# Designing a minibinder against p53 and DNA damage-regulated protein 1

The target was p53 and DNA damage-regulated protein 1, from Lophotrochozoa.

Target sequence: MSQTSATEASQLVEYLTEIECVAEDILTSRREIIDLDRQRNKTREAIRALQQVKEDEKTWMCAGRMFLKMDKEKAVTILNKDYDELDKEIGLARANLRPKVNKLRDLEKKDELKGFDLCPLTPEERKSVENLL

Starting binder sequence: GPPYVVIASEEEISDDEEIVKIFIFGSDGSSAFSKPYRLPAKDGDLDEKIEKALREALDEYEEENQ

The predicted pose of the binder on its target:
């Protein structure tokens, strides 16, 4: 057992650890984007439901643990603002996800990996992540 | 607790009654929850009755989706 063999094993362990860390970070970012998208869709559905409310009818909204009575126009304004903020957050999250996916792709292409069956993301996970880009 | 968007609209059906339609939009990709309430308009503070109905609907929604 030479120093070269021990150095090669240490370098391999370090590399595999990096791949696993990047993949885990990607999946965390994926979950965040999915959660934001669900919130954005929820907000859009609420705006659509408000379109069914007559103009002279009052609307109630939940703010934390309080219910607030307000005009339809004010409720729509609040929800549109919330939708726009979520849309911006999703855009930023996607922008932050893209370099992480590129880093994983680069790590997966290293020549030192020949002969290892690396699968840091399952096929389903990889497809899901690529669909968010 | 989970973030919810809750909307209620009031609709007059007669001089003495209102329908309050309650819509709840959940965080887990769930569909809208809608439940109409018939409330007597003349038996005290209508806004208080509506707020109570909203609380009951949200509690019921959370039990069904938790």
């Amino acid at each position: 057992m030479s120093q070269t063999s021990a150095t090669e094993a240490s370098q391999l362990v370090e590399y595999l650890t990096e791949i696993e860390c990047v993949a885990e970070d990607i999946l965390t970012s994926r979950r965040e984007i999915i959660d934001l998208d669900r919130q954005r869709n929820k907000t859009r559905e609420a705006i659509r439901a408000l379109q069914q409310v007559k103009e002279d009818e009052k609307t109630w909204m939940c703010a934390g643990r309080m219910f607030l009575k307000m005009d339809k126009e004010k409720a729509v304004t609040i929800l549109n603002k919330d939708y726009d903020e979520l849309d911006k957050e999703i855009g930023l999250a996607r922008a932050n996800l893209r370099p992480k996916v590129n880093k994983l792709r680069d790590l997966e292409k290293k020549d030192e990996l020949k002969g290892f069956d690396l699968c840091p993301l399952t096929p389903e996970e990889r497809k899901s992540v690529e669909n968010l880009l | 607790g989970p973030p919810y968007v809750v909307i209620a609209s009031e609709e007059e059906i007669s001089d003495d009654e209102e329908i309050v339609k309650i819509f709840i939009f959940g965080s887990d990709g769930s569909s809208a929850f809608s439940k109409p309430y018939r409330l007597p308009a003349k038996d005290g503070d209508l806004d208080e009755k509506i707020e109570k109905a909203l609380r009951e609907a949200l509690d019921e929604y959370e039990e069904e989706n938790q």

All structures and binding effects here were computed predictions, and experiments might show something different.

## 1. V5I and A8G

The predicted effect of V5I with A8G on binding was favorable. In the binder's first strand, V5 had rested against target K42 and A46, and the larger isoleucine also reached T43 and L79. Binder G8 gave up alanine's packing on target W60 but kept the backbone hydrogen bond, while binder V6 gained a backbone bond to target C62. Fuller packing and better strand pairing may both have helped. This variant became the working design.

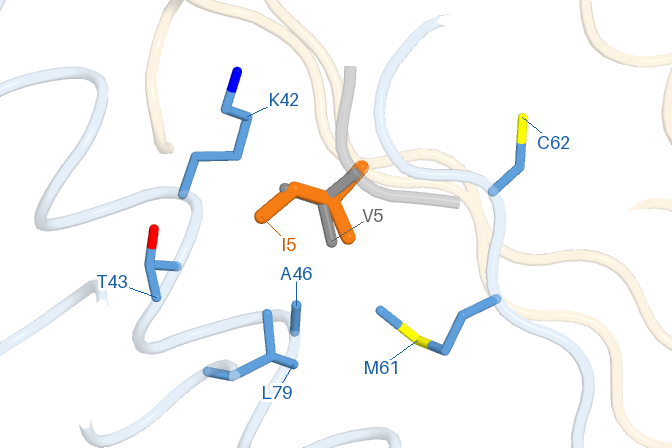
V5I beside target K42, T43, A46 and L79, with the old side chain gray, the new one orange and target residues blue. Dashes in these pictures mark polar contacts in a single prediction; some don't hold up in repeat predictions, and the text doesn't count them.

## 2. I5Y and D28E

I5Y with D28E was predicted to weaken binding, and the pair was dropped. No reliable bound structure emerged. Tyrosine may have been too bulky for the isoleucine's place against target T43, A46 and L79, whereas binder loop residue D28 had only grazed target R38.

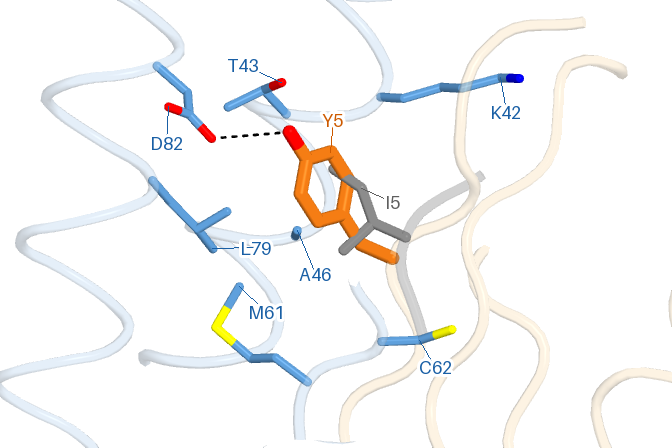
I5Y near target K42, T43, A46 and L79.

## 3. D28Y and S30R

The modelled consequence of D28Y with S30R was weakened binding, so the working design stood. Binder D28 had scarcely met target R38, and its loop neighbor S30 had no steady partner. The variant could not be placed reliably, and those sparse contacts did not explain the loss.

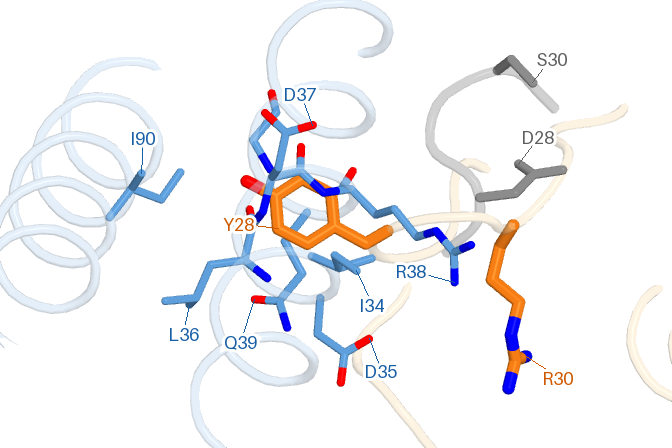
D28Y and S30R overlaid on the earlier pose, near target D35, R38 and Q39.

## 4. S27P and S30Y

The computed effect of S27P with S30Y was strongly detrimental, and neither was kept. Binder S27 had only brushed target R38 and K42, and the variant had no dependable pose. Proline restricts the backbone, so it may have distorted the loop.

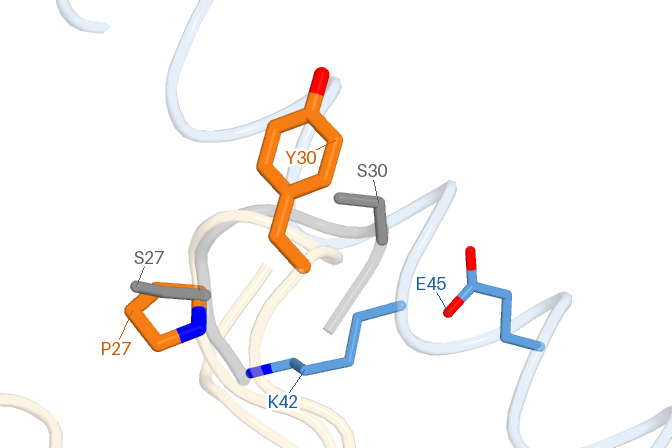
S27P and S30Y overlaid on the earlier pose, with target K42 and E45.

## 5. I5Y and G26E

I5Y with G26E was predicted to weaken binding greatly, and both were discarded. The binder's placement was again uncertain. Tyrosine may have crowded the target helix around A46, while replacing binder G26, which had lightly touched target K42, may have cost the loop a conformation that favors glycine.

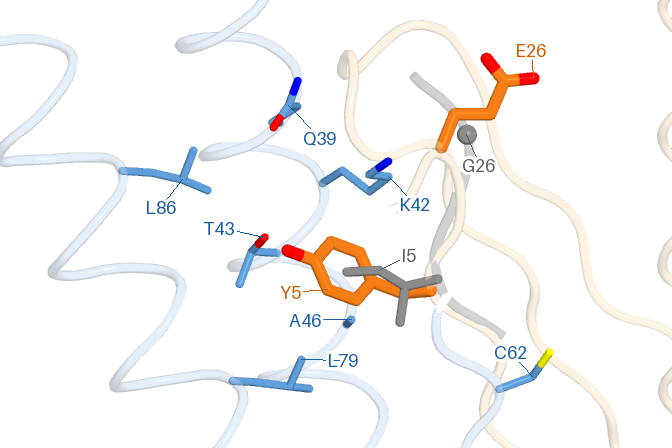
I5Y and G26E overlaid on the earlier pose, near target K42, T43, A46 and L79.

## 6. I5V and L54V

The predicted consequence of I5V with L54V was much weaker binding, leaving the working design unchanged. Binder helix residue L54 had lain against the rings of target W60 and F67, which a shorter, branched valine might reach poorly. No trustworthy pose emerged, but the starting design had docked with V5, making L54V the likelier cause.

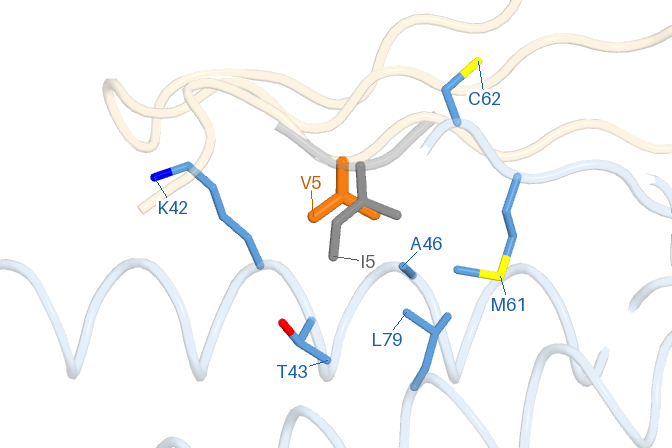
I5V beside target K42, T43, A46 and L79.

## 7. P2N, E51R and R55Q

The modelled effect of P2N, E51R and R55Q was roughly neutral, and they were not adopted. In the binder helix, E51 had leaned on target F67, whereas R51 lay against W60 and hydrogen-bonded to the F67 backbone. Binder Q55 still touched that ring. However, binder N2 found no steady partner, and V6 lost its backbone bond to target C62, so gains and losses may have cancelled.

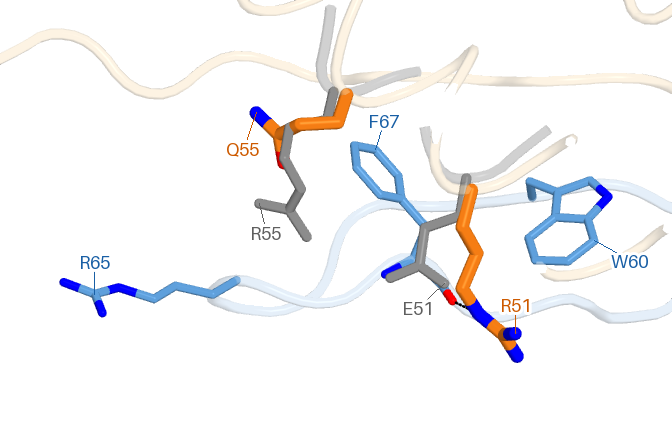
E51R and R55Q with target W60, R65 and F67.

## 8. F25L and L54I

F25L with L54I was predicted to weaken binding sharply, and the pair was rejected. F25, in the binder's second strand, had covered target K42, E45, A46 and A49, while binder L54 had bridged target W60 and F67. Both replacements were hydrophobic, yet no reliable complex resulted, suggesting that shape mattered at one or both sites.

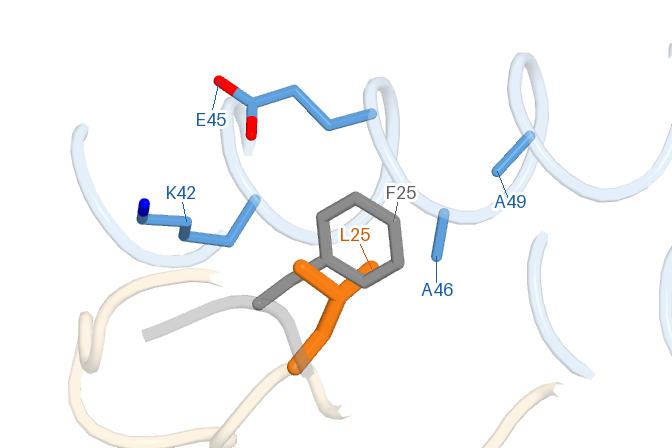
F25L facing target K42, E45, A46 and A49.

## 9. F25Q and E51I

The computed consequence of F25Q with E51I was greatly weakened binding, and neither was retained. The variant had no convincing pose. Polar glutamine probably substituted poorly for a ring lying over target A46 and A49, although altering binder E51 beside target F67 may also have contributed.

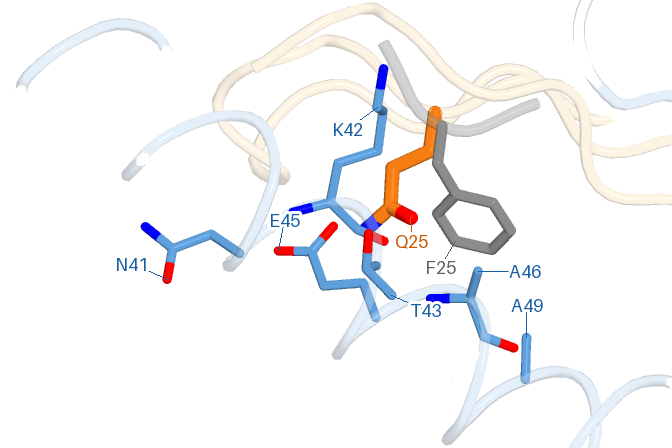
F25Q overlaid on the earlier pose, by target K42, E45, A46 and A49.

## 10. Y4P, I7L and R55Q

The predicted effect of Y4P, I7L and R55Q was favorable, and all three entered the working design. Binder L7 kept isoleucine's contacts with target A46 and L50 and added M61, plausibly filling that hydrophobic patch better. Binder P4 still only skimmed target K42, and Q55 stayed on target F67. Elsewhere, binder P2 gained contact with target Q39, and binder E51 shifted from target F67 to W60. No single change could be credited.

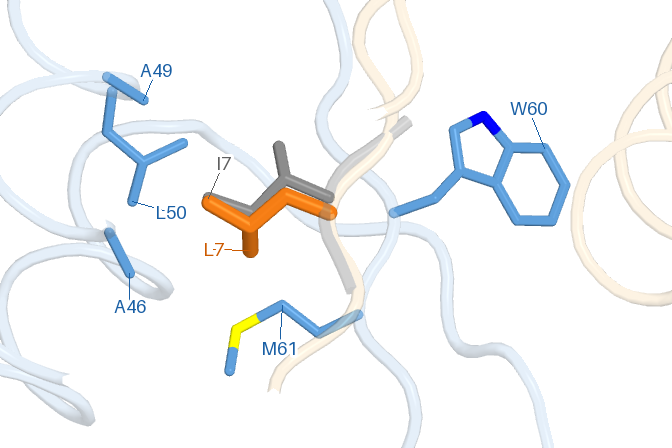
I7L among target A46, L50 and M61.

## 11. E10L, G26E and Q55M

Together, E10L, G26E and Q55M were predicted to weaken binding severely, and they were set aside. Binder E10 had touched target K58 and paired with its backbone, while L10 lost both interactions and lay on target W60. Binder E26 hardly engaged target K42. Binder M55 added contact with target R65, and binder D59 formed a salt bridge to it. Lost strand pairing, loop strain without glycine, or both may have outweighed these gains.

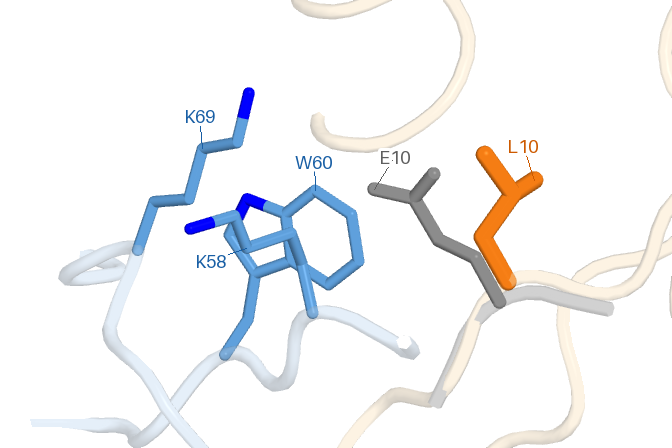
E10L with target K58, W60 and K69.

## 12. P2N and E51R

The modelled consequence of P2N with E51R was strengthened binding, and both were carried forward. Binder N2 stayed against target Q39 and added a hydrogen bond to K42, which proline's side chain cannot make. Binder R51 kept the contact with target W60 and donated a hydrogen bond to the F67 backbone. Alongside R55Q, these changes had been about neutral in step 7, so their value apparently depended on binder P4, L7 or both.

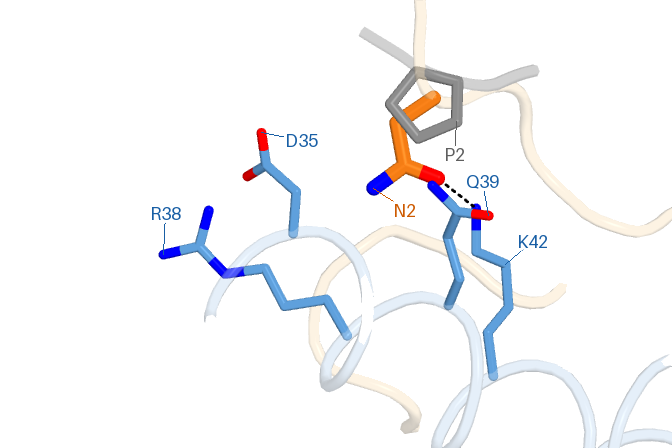
P2N near target Q39 and K42.

## 13. E11K, G29H and L54R

The computed effect of E11K, G29H and L54R was highly detrimental, so none was kept. No dependable pose remained. Binder E11 had formed a salt bridge with target K54, which lysine could not preserve, and L54R put a charge where leucine had met target W60 and F67. Either could have hurt. Binder loop residue G29 had made no lasting contact.

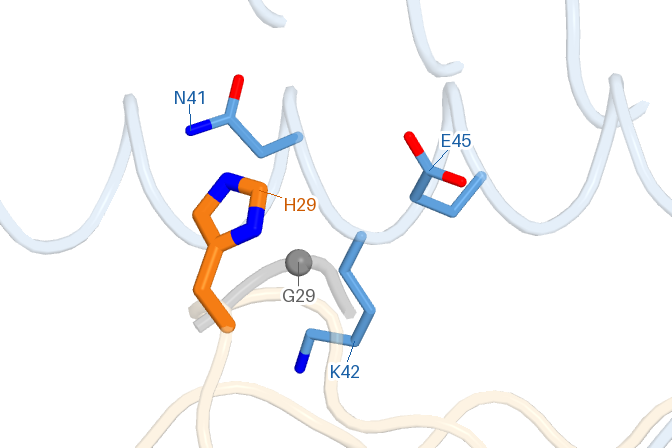
G29H overlaid on the earlier pose, with target N41, K42 and E45.

## 14. S27E, L54W and Q55W

S27E, L54W and Q55W were predicted to weaken binding, and the working design stood. Binder W54 still met target W60 and F67, binder W55 reached target R65 as well as F67, and binder E27 remained peripheral. Binder N2, however, lost its hydrogen bond to target K42. The bulky rings may have shifted how the binder sat.

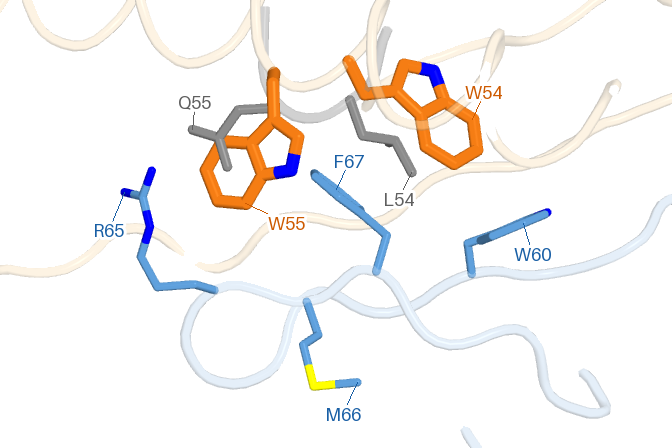
L54W and Q55W beside target W60, R65 and F67.

## 15. E11D and F25H

The predicted consequence of E11D with F25H was far weaker binding, and both were dropped. The complex could not be modelled with confidence. Histidine is smaller and more polar than phenylalanine and probably suited target A46 and A49 less well. The shorter aspartate may also have struggled to reach target K54.

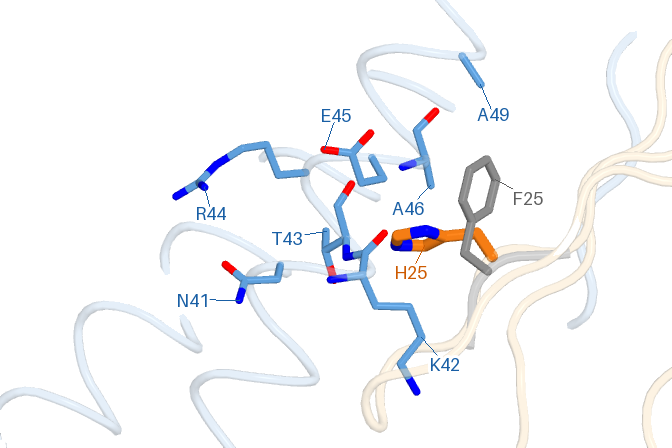
F25H overlaid on the earlier pose, near target K42, E45, A46 and A49.

## 16. I5M and L7I

The modelled effect of I5M with L7I was detrimental, so the binder kept I5 and L7. Methionine traded contact with target T43 for L79, while isoleucine at position 7 still touched target A46, L50 and M61. Such similar contacts did not readily explain the decline, though methionine's flexibility or altered branching may have worsened the fit.

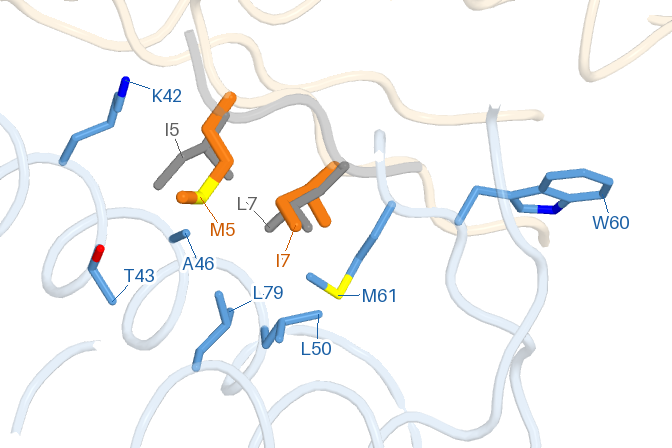
L7I and I5M with target T43, A46, L50, M61 and L79.

## 17. L7F and E10N

L7F with E10N was predicted to improve binding, and both joined the working design. Binder F7 retained target L50 and M61 and exchanged A46 for A49. Unlike leucine in step 11, binder N10 preserved the backbone pairing with target K58, and it kept a hydrogen bond to W60. Salt bridges appeared from binder K21 to target E57 and from binder D59 to target R65.

The broader ring and new charge pairs may have outweighed the costs: binder S9 and Q55 lost contact with target V53 and F67, respectively, and binder E11 approached the like-charged target D56.

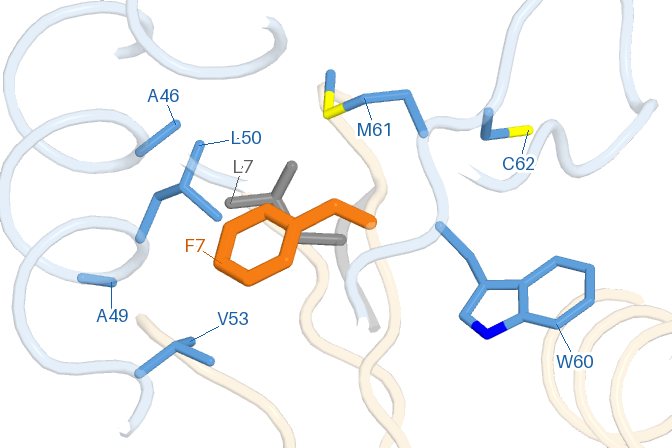
L7F among target A46, A49, L50 and M61.

## 18. L54M and L58E

The computed consequence of L54M with L58E was greatly weakened binding, and the pair was discarded. Both binder leucines had rested on target F67, with L54 also touching W60, but neither replacement held a steady contact. Binder V6 and R51 also lost their interactions with target F67, and binder D59 lost its salt bridge. A charge on this hydrophobic face may have loosened the helix from the target, although methionine's share was unknown.

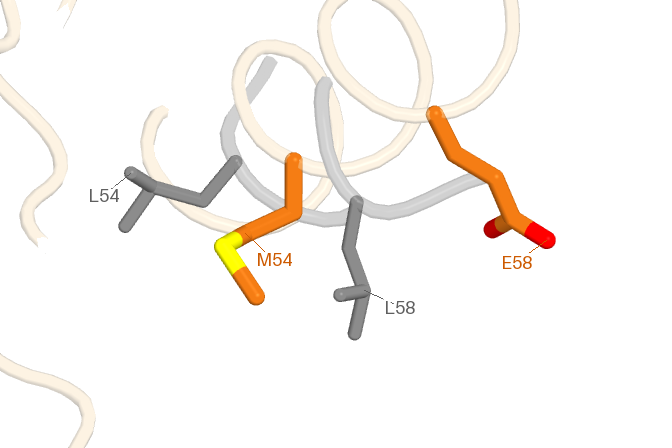
L54M and L58E, with the old binder overlaid on the new pose.

## What the predictions favored

The best design came from step 17, with a confidently modelled interface and far better predicted binding than the start. It carried P2N, Y4P, V5I, I7F, A8G, E10N, E51R and R55Q.

Final binder sequence: GNPPIVFGSNEEISDDEEIVKIFIFGSDGSSAFSKPYRLPAKDGDLDEKIRKALQEALDEYEEENQ

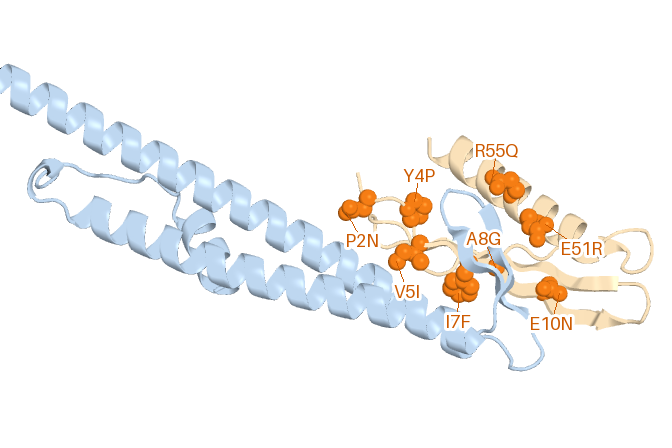
The final complex, with the target pale blue, the binder pale orange and side chains differing from the start as orange spheres.

The predictions favored a binder strand paired with the target's backbone, joining binder V6, G8 and N10 to target C62, W60 and K58. Hydrophobic side chains covered the neighboring target helix: isoleucine at binder position 5 against K42, T43 and A46, phenylalanine at 7 against A49, L50 and nearby M61, and phenylalanine at 25 over E45, A46 and A49.

On the binder helix, the predictions favored a hydrophobic face of I50, L54 and L58 over target W60 and F67, with arginine at 51 reaching the F67 backbone. Polar residues lined the edges. Binder N2 hydrogen-bonded to target Q39 in the final model, and binder E11, K21 and D47 formed salt bridges with target K54, E57 and K69, respectively. Binder D59 and E62 both paired with target R65.

Because changes always came in groups, these preferences were inferences. Within that limit, the predictions argued against replacing binder F25 or L54, even conservatively, and against tyrosine or methionine at 5, leucine at 10 or glutamate at 58. Every variant that altered binder E11 or the loop from 26 to 30 also fared worse, even though that loop made little contact with the target.